# Mutational analysis of a minibinder against Vibrio PilT

The starting design was a 69-residue minibinder that laid its β-sheet across a helical surface of the twitching motility protein PilT from Vibrio. Every structure described here, and every gain, loss or absence of change, was estimated by computation rather than measured.

Target sequence: MNTAQDELMGFVIMAKSEAVFRNSPTYLHFRDLANVNPDERCIVLSLSDSITDCTTNVIYTLHGRVFDGLTLEQTYPQNVIEIDPVSGWPSLSHSTFDGESNSELFKLFAEADQKVAFKMHITGRVSFCGIGGNWYGVHTCE

Starting binder sequence: DKEYRERVDYILENYPIAQEFRDIDGNLNEIYLISDDAYLLVRIDKDDPDRKIYLLWDDNGKLVFKLEQ

In silico complex, binder last:
Amino acid sequence: MNTAQDELMGFVIMAKSEAVFRNSPTYLHFRDLANVNPDERCIVLSLSDSITDCTTNVIYTLHGRVFDGLTLEQTYPQNVIEIDPVSGWPSLSHSTFDGESNSELFKLFAEADQKVAFKMHITGRVSFCGIGGNWYGVHTCE
Amino acid sequence: DKEYRERVDYILENYPIAQEFRDIDGNLNEIYLISDDAYLLVRIDKDDPDRKIYLLWDDNGKLVFKLEQ
């Protein structure tokens, strides 16, 4: 769990930074996250809003083996998030308006009654919270 | 400018590298975590370790400094 959280945080930081470095939109892709086969699932960063697999024409790949021992449940309704080249901020499909604007991207768990939500704020800041408890040392979700 | 360069120097001297990544071009990227939204990224050229690019993000998630050294 903690290794997967660190890998996700670093990947998002790199995604924001690549958009700025290249002065071009970058696209964060979710590919088949619920697949139990780690070779069939990934998260990728690309210059294109469309990908064919986890390795072709991508900038970075977070391979599905990073999540070994975990189940992923995608919550975010699209498989692609555009990252703005000026701000490095993601274009999220929805947000709250109460000063804390974030979207749940997916859940991670080893045990189905101890799920962790992975969330992204409108600035691209990522965080983790435990659904129904403070599992794995993260605070309980609100 | 000089204020942001001093902030970058302070970060490099006082914070550990939180993560390192090789980019697709082979450059080393070092990430320094300052706060929830604030971080420094240093991109080190694969062929010249003295050639670096710095990106600094503030506590509001705004990019406030970009420097190629």

The binder's strands covered target Ile13, Met14, Val20 and Phe21. Binder Arg43 formed a salt bridge with target Glu18, and binder Asp37 did so with target Arg125. Each mutant was compared with the best design so far, called the reference, initially the starting design.

## p.Ile24Leu, p.Leu41Asn, p.Arg43Val and p.Leu55Ile

This mutant was predicted to bind far worse, and no reliable complex emerged. In the reference, binder loop residue Ile24 touched target Ile59, while strand residues Leu41, Arg43 and Leu55 surrounded target Phe21. Valine could not replace arginine's salt bridge to target Glu18, one plausible cost among several simultaneous changes.

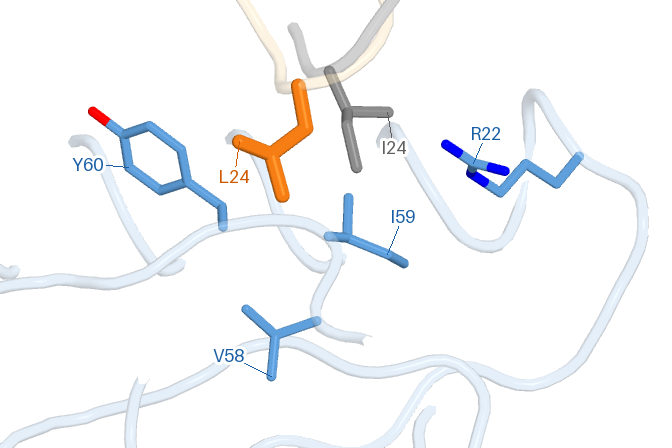
Binder p.Ile24Leu near target Arg22, Ile59 and Tyr60, with the old side chain gray, the new one orange and target residues blue. Each close-up shows one of several predicted models, with close polar atoms joined by dashes; a bond that most other predictions lack is treated as absent in the text.

## p.Ile53Trp and p.Leu55Tyr

Together these mutations were predicted to diminish binding greatly. Both original side chains projected from the binder's fourth strand onto target Phe21, with Leu55 also reaching target Ser17 and Val20. The mutant's placement was uncertain, but the larger rings may have crowded this patch.

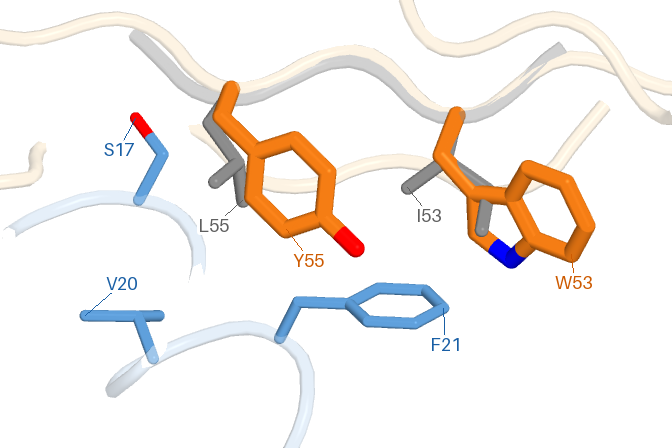
Binder p.Ile53Trp and p.Leu55Tyr beside target Ser17, Val20 and Phe21.

## p.Asp23Met, p.Ile31Tyr, p.Tyr39Leu and p.Trp57Ala

The mutant was predicted to bind much worse and lacked a dependable pose. Methionine removed a first-strand charge near target Glu18, but the other mutations reshaped the cover over target Ile13 and stripped away the ring lying against target Lys16 and Val20. Lost packing may have outweighed any relief of repulsion.

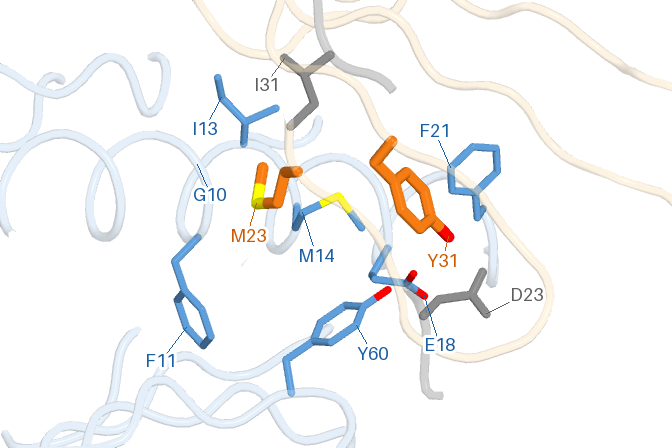
Binder p.Asp23Met and p.Ile31Tyr with target Ile13, Met14, Glu18 and Tyr60.

## p.Ile31Val and p.Leu55Phe

This pair was predicted to bind far worse, with no convincing arrangement on the target. Valine shortened a second-strand side chain that had touched target Ile13. Phenylalanine, like tyrosine before it, may have been too bulky at binder position 55, facing target Val20 and Phe21.

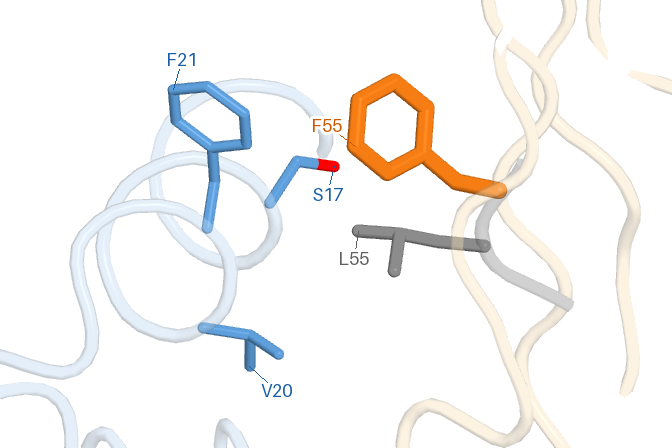
Binder p.Leu55Phe beside target Ser17, Val20 and Phe21.

## p.Arg22Leu, p.Asn29Asp, p.Leu55Ile and p.Leu63Met

These mutations were predicted to diminish binding. Binder Arg22 had only grazed target Tyr60, Asn29 had rested on target Met14, and Leu55 and loop residue Leu63 had shared target Val20. The mutant's pose was unreliable, so the former contacts could not identify a cause.

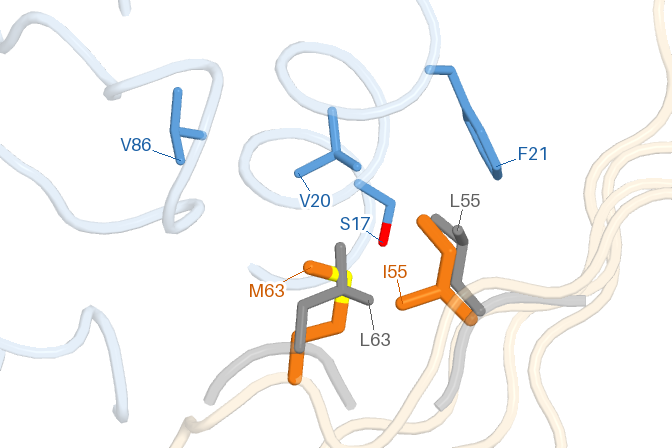
Binder p.Leu55Ile and p.Leu63Met near target Val20, Phe21 and Val86.

## p.Leu55Met and p.Leu63Asp

The double mutant was predicted to bind much worse and could not be placed with confidence. Both leucines had contacted target Val20. Methionine stayed nonpolar but added flexibility, while aspartate brought a charge that probably suited this hydrophobic surface poorly.

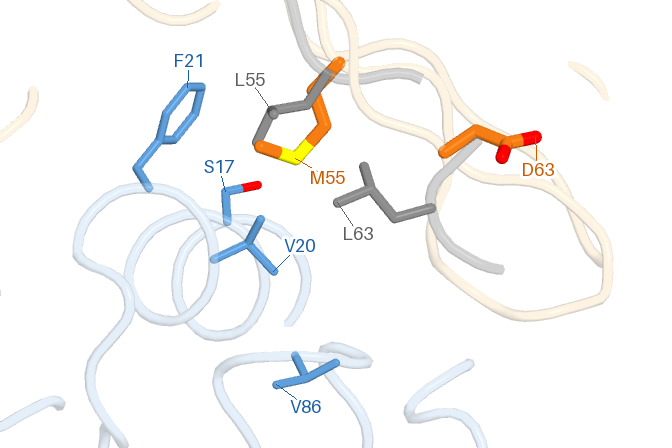
Binder p.Leu55Met and p.Leu63Asp near target Val20, Phe21 and Val86.

## p.Phe21His and p.Tyr39Glu

This combination was predicted to bind worse, again without a trustworthy pose. Binder Phe21, on the first strand, had covered target Gly10 and Met14, and Tyr39, on the third, had covered target Ile13. Both replacements were more polar, and glutamate seemed especially ill suited to shielding an isoleucine.

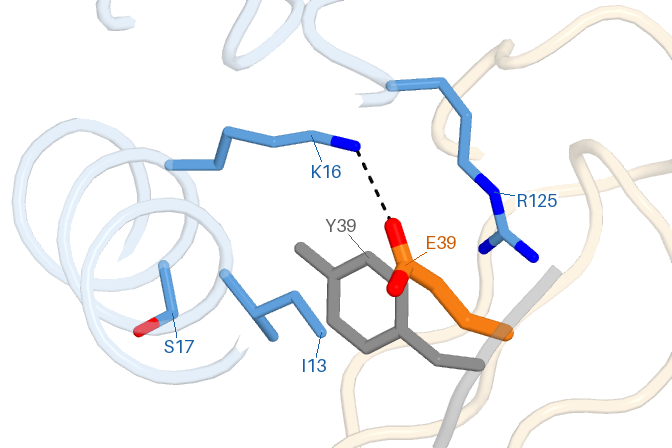
Binder p.Tyr39Glu with target Ile13, Lys16, Ser17 and Arg125.

## p.Phe21Thr, p.Ile24Met, p.Asp36Asn and p.Asn60Glu

This mutant was predicted to bind about as well as the reference and was not retained. Binder Thr21 scarcely reached target Met14, and Asn36 drew back from target Arg125. Binder Met24 kept the contact with target Ile59, while Glu60 remained peripheral. New contacts may have compensated: binder Asn29 hydrogen-bonded to target Tyr60, and binder Leu41 met target Met14.

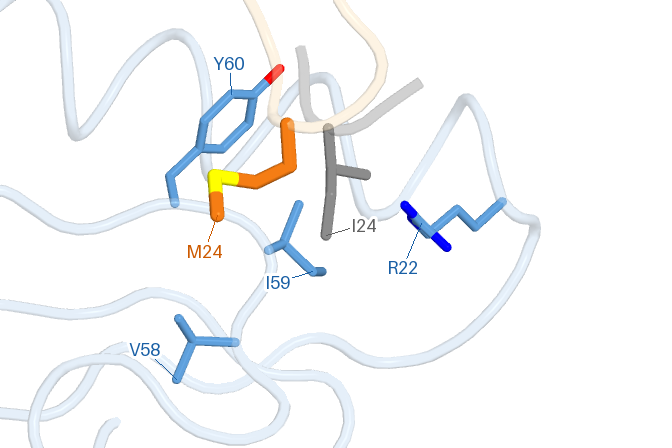
Binder p.Ile24Met near target Arg22, Ile59 and Tyr60.

## p.Phe21Asn, p.Asp23Phe, p.Arg43Phe and p.Trp57Leu

These changes were predicted to diminish binding sharply, leaving the pose unresolved. They removed the binder's rings over target Met14 and Val20, along with its cationic partner for target Glu18. The new phenylalanines on the first and third strands apparently could not make up for this.

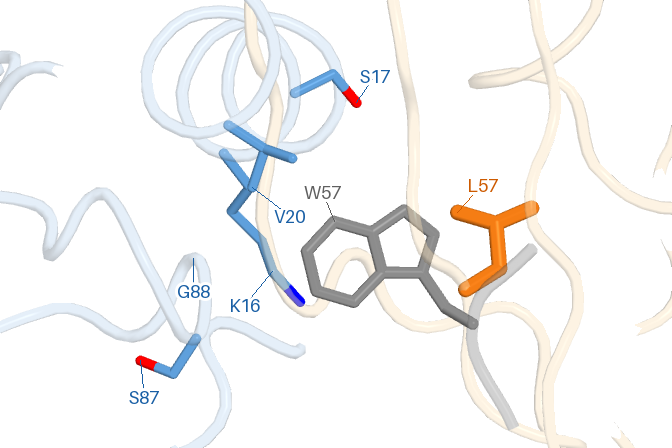
Binder p.Trp57Leu with target Lys16, Val20, Ser87 and Gly88.

## p.Phe21Tyr, p.Ile31Val, p.Leu41Asn and p.Leu63Ala

This mutant was predicted to bind better and became the reference. Binder Tyr21 kept target Met14 and reached Tyr60 in place of Gly10, while binder Val31 still touched target Ile13. Binder Asn41 stayed against target Phe21 and added a hydrogen bond to Ser17. Binder Ala63 retained target Val20 and formed a backbone-to-backbone hydrogen bond with Ser87, perhaps because its small side chain let the loop approach.

A few contacts lapsed, including that of binder Asn29 with target Met14. No mutation could be credited alone, and both Val31 and Asn41 had already appeared in unfavorable combinations.

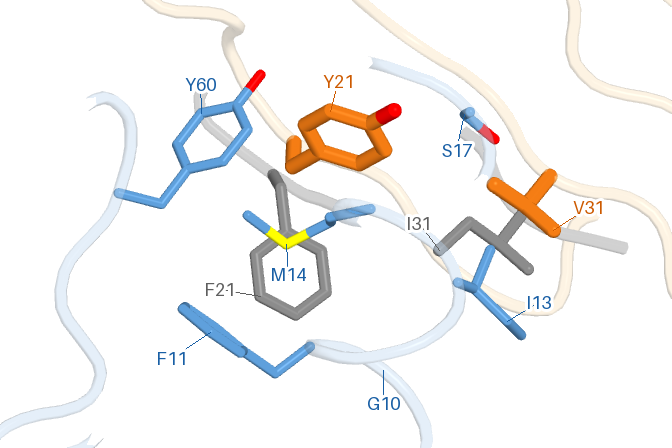
Binder p.Phe21Tyr and p.Ile31Val with target Gly10, Ile13, Met14 and Tyr60.

## p.Ile24Trp and p.Leu33Phe

These enlargements were predicted to diminish binding. Binder Trp24 still lay against target Ile59, and Phe33, on the second strand, turned a marginal contact with target Ile13 into a fuller one. Binder Lys66 also gained a hydrogen bond to the backbone of target Phe21. The contacts therefore did not explain the decline.

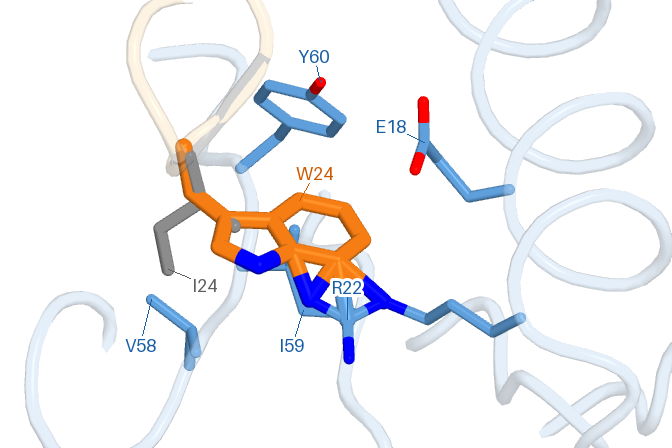
Binder p.Ile24Trp near target Arg22, Ile59 and Tyr60.

## p.Gln19Met, p.Asp23Glu, p.Tyr39Glu and p.Ala63Val

The mutant was predicted to bind far worse and gave no credible pose. Methionine could not reproduce the hydrogen bond from first-strand Gln19 to the backbone of target Gly10. Binder position 39 lost the tyrosine that covered target Ile13 and now bonded to Ser17. Glu23 may also have brought its charge nearer target Glu18, and Val63 may have crowded the loop.

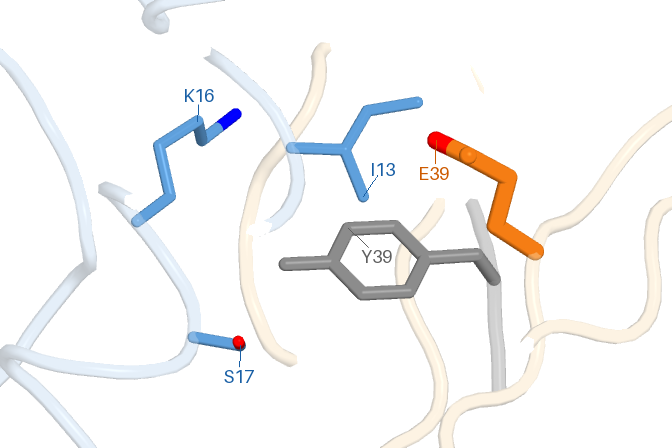
Binder p.Tyr39Glu beside target Ile13, Lys16 and Ser17.

## p.Tyr21Met, p.Asp23Ile, p.Asp36Arg and p.Trp57Asp

This set was predicted to diminish binding greatly, and its pose was indeterminate. Binder Asp23 had made only slight contacts, but Tyr21 and Trp57 had covered target Met14 and Val20. Besides removing those rings, the mutations put a positive charge in the loop beside target Arg125, where repulsion was plausible.

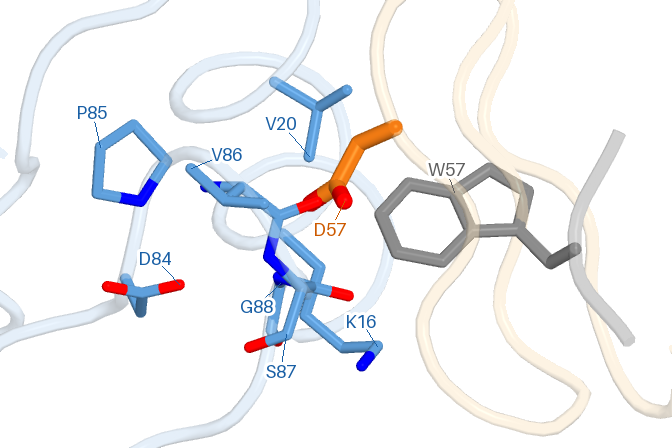
Binder p.Trp57Asp with target Lys16, Val20, Ser87 and Gly88.

## p.Asp23Glu and p.Ala63Leu

The pair was predicted to bind much worse. The longer binder Glu23 pressed against the like-charged target Glu18. Binder Leu63 only brushed target Val20 and Val86, and its backbone bond to Ser87 disappeared. Binder Asp37 also lost its links to target Thr123 and Arg125, and binder Tyr39 its bond to target Ser17, suggesting that the whole interface had shifted.

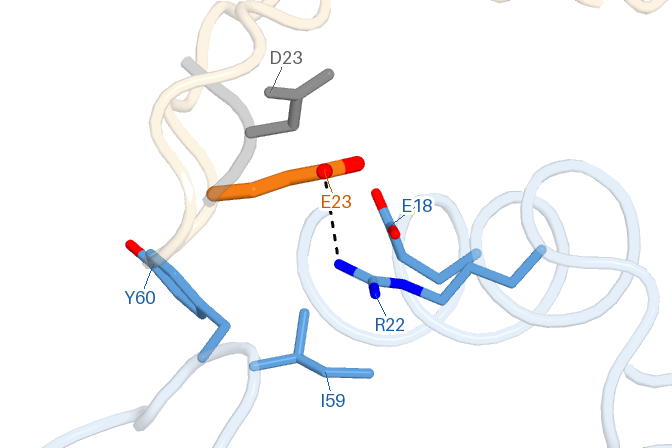
Binder p.Asp23Glu near target Glu18, Arg22 and Tyr60.

## p.Ile24Val and p.Asn60Asp

These loop mutations were predicted to boost binding and were carried forward. The smaller binder Val24 still touched target Ile59. Binder Asp60 only skimmed target Trp89 and Thr123, losing the backbone hydrogen bond that Asn60 had made to Trp89. Elsewhere, binder Lys66 bonded to the backbone of target Val20, although the contacts offered no clear explanation for the gain.

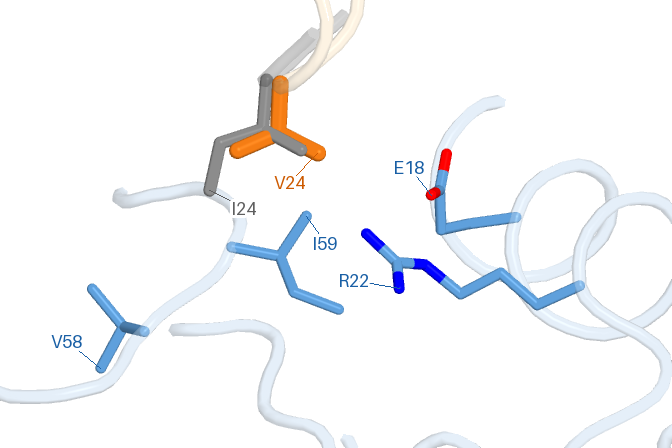
Binder p.Ile24Val near target Glu18, Arg22 and Ile59.

## p.Leu55Ile and p.Trp57Phe

This fourth-strand mutant was predicted to bind better and replaced the reference. Binder Ile55 preserved the packing against target Val20 and Phe21. Binder Phe57 gave up tryptophan's hydrogen bond to the backbone of target Ser87 but spread across Lys16, Ser17 and Val20. The backbones of binder Asp60 and Gly61 gained hydrogen bonds to target Trp89 and Lys16, respectively. The smaller ring may have allowed closer seating, though its effect was not separated from that of Ile55.

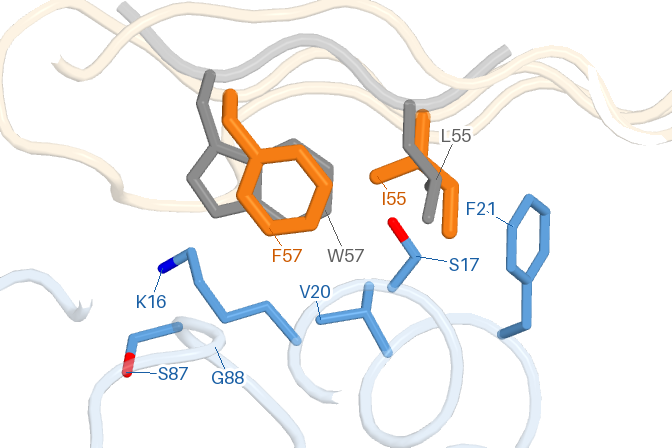
Binder p.Leu55Ile and p.Trp57Phe with target Lys16, Ser17, Val20 and Phe21.

## p.Asp36Ile, p.Arg43Lys, p.Gly61Ser and p.Ala63Glu

These mutations were predicted to diminish binding severely, and no well-defined complex resulted. Binder Asp36 had been marginal. Lys43 kept a positive charge for target Glu18 but lacked arginine's flat guanidinium group, which may have suited target Phe21. Ser61 and Glu63 enlarged small loop residues whose backbones had bonded to target Lys16 and Ser87, possibly hindering that approach.

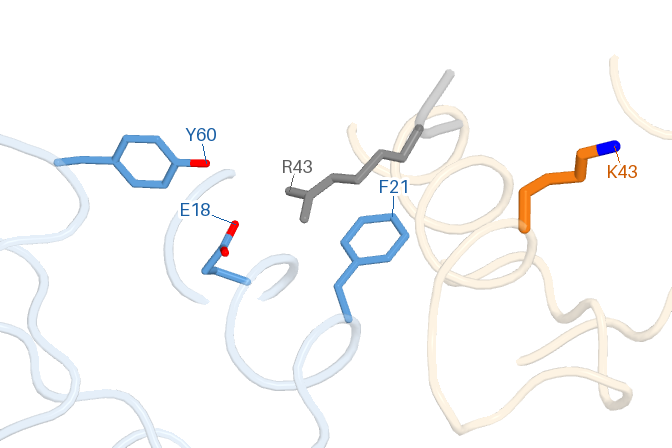
Binder p.Arg43Lys beside target Glu18, Phe21 and Tyr60.

## What the predictions favored

The best design carried p.Phe21Tyr, p.Ile24Val, p.Ile31Val, p.Leu41Asn, p.Leu55Ile, p.Trp57Phe, p.Asn60Asp and p.Leu63Ala. It was predicted to bind far better than the starting design, with a confidently modelled interface.

Final binder sequence: DKEYRERVDYILENYPIAQEYRDVDGNLNEVYLISDDAYLNVRIDKDDPDRKIYILFDDDGKAVFKLEQ

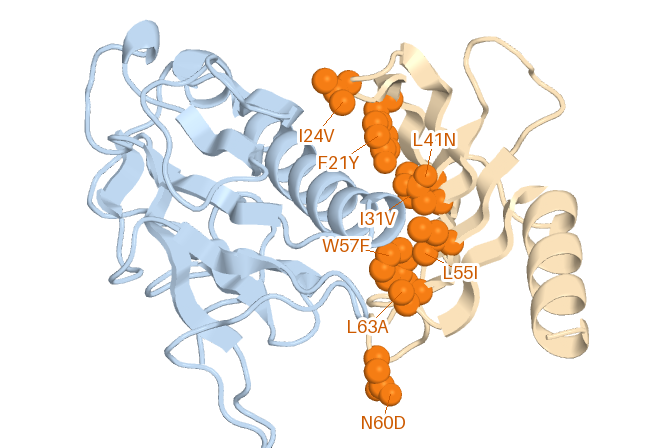
The final complex, with the target pale blue, the binder pale orange and side chains that differ from the start as orange spheres.

The predictions favored a closely fitted hydrophobic center. Binder Ile53 and Ile55 covered target Phe21, an aromatic ring at binder position 57 lay over target Lys16 and Val20, and binder Val31 and Tyr39 covered target Ile13. Binder Tyr21 met target Met14, although one mutant tolerated threonine there. Valine sufficed at binder position 24, against target Ile59.

Polar partners completed the interface: binder Tyr39 and Asn41 for target Ser17, Gln19 for the backbone of target Gly10, Arg43 for target Glu18, and Asp37 for target Thr123 and Arg125. Small residues at binder positions 61 and 63 accompanied backbone hydrogen bonding to the target.

The predictions disfavored mutants with rings at binder position 55, nonaromatic residues at 39 or 57, acids at 63, glutamate at 23, or any replacement of Arg43. Because every mutant combined several mutations, these preferences remained inferences.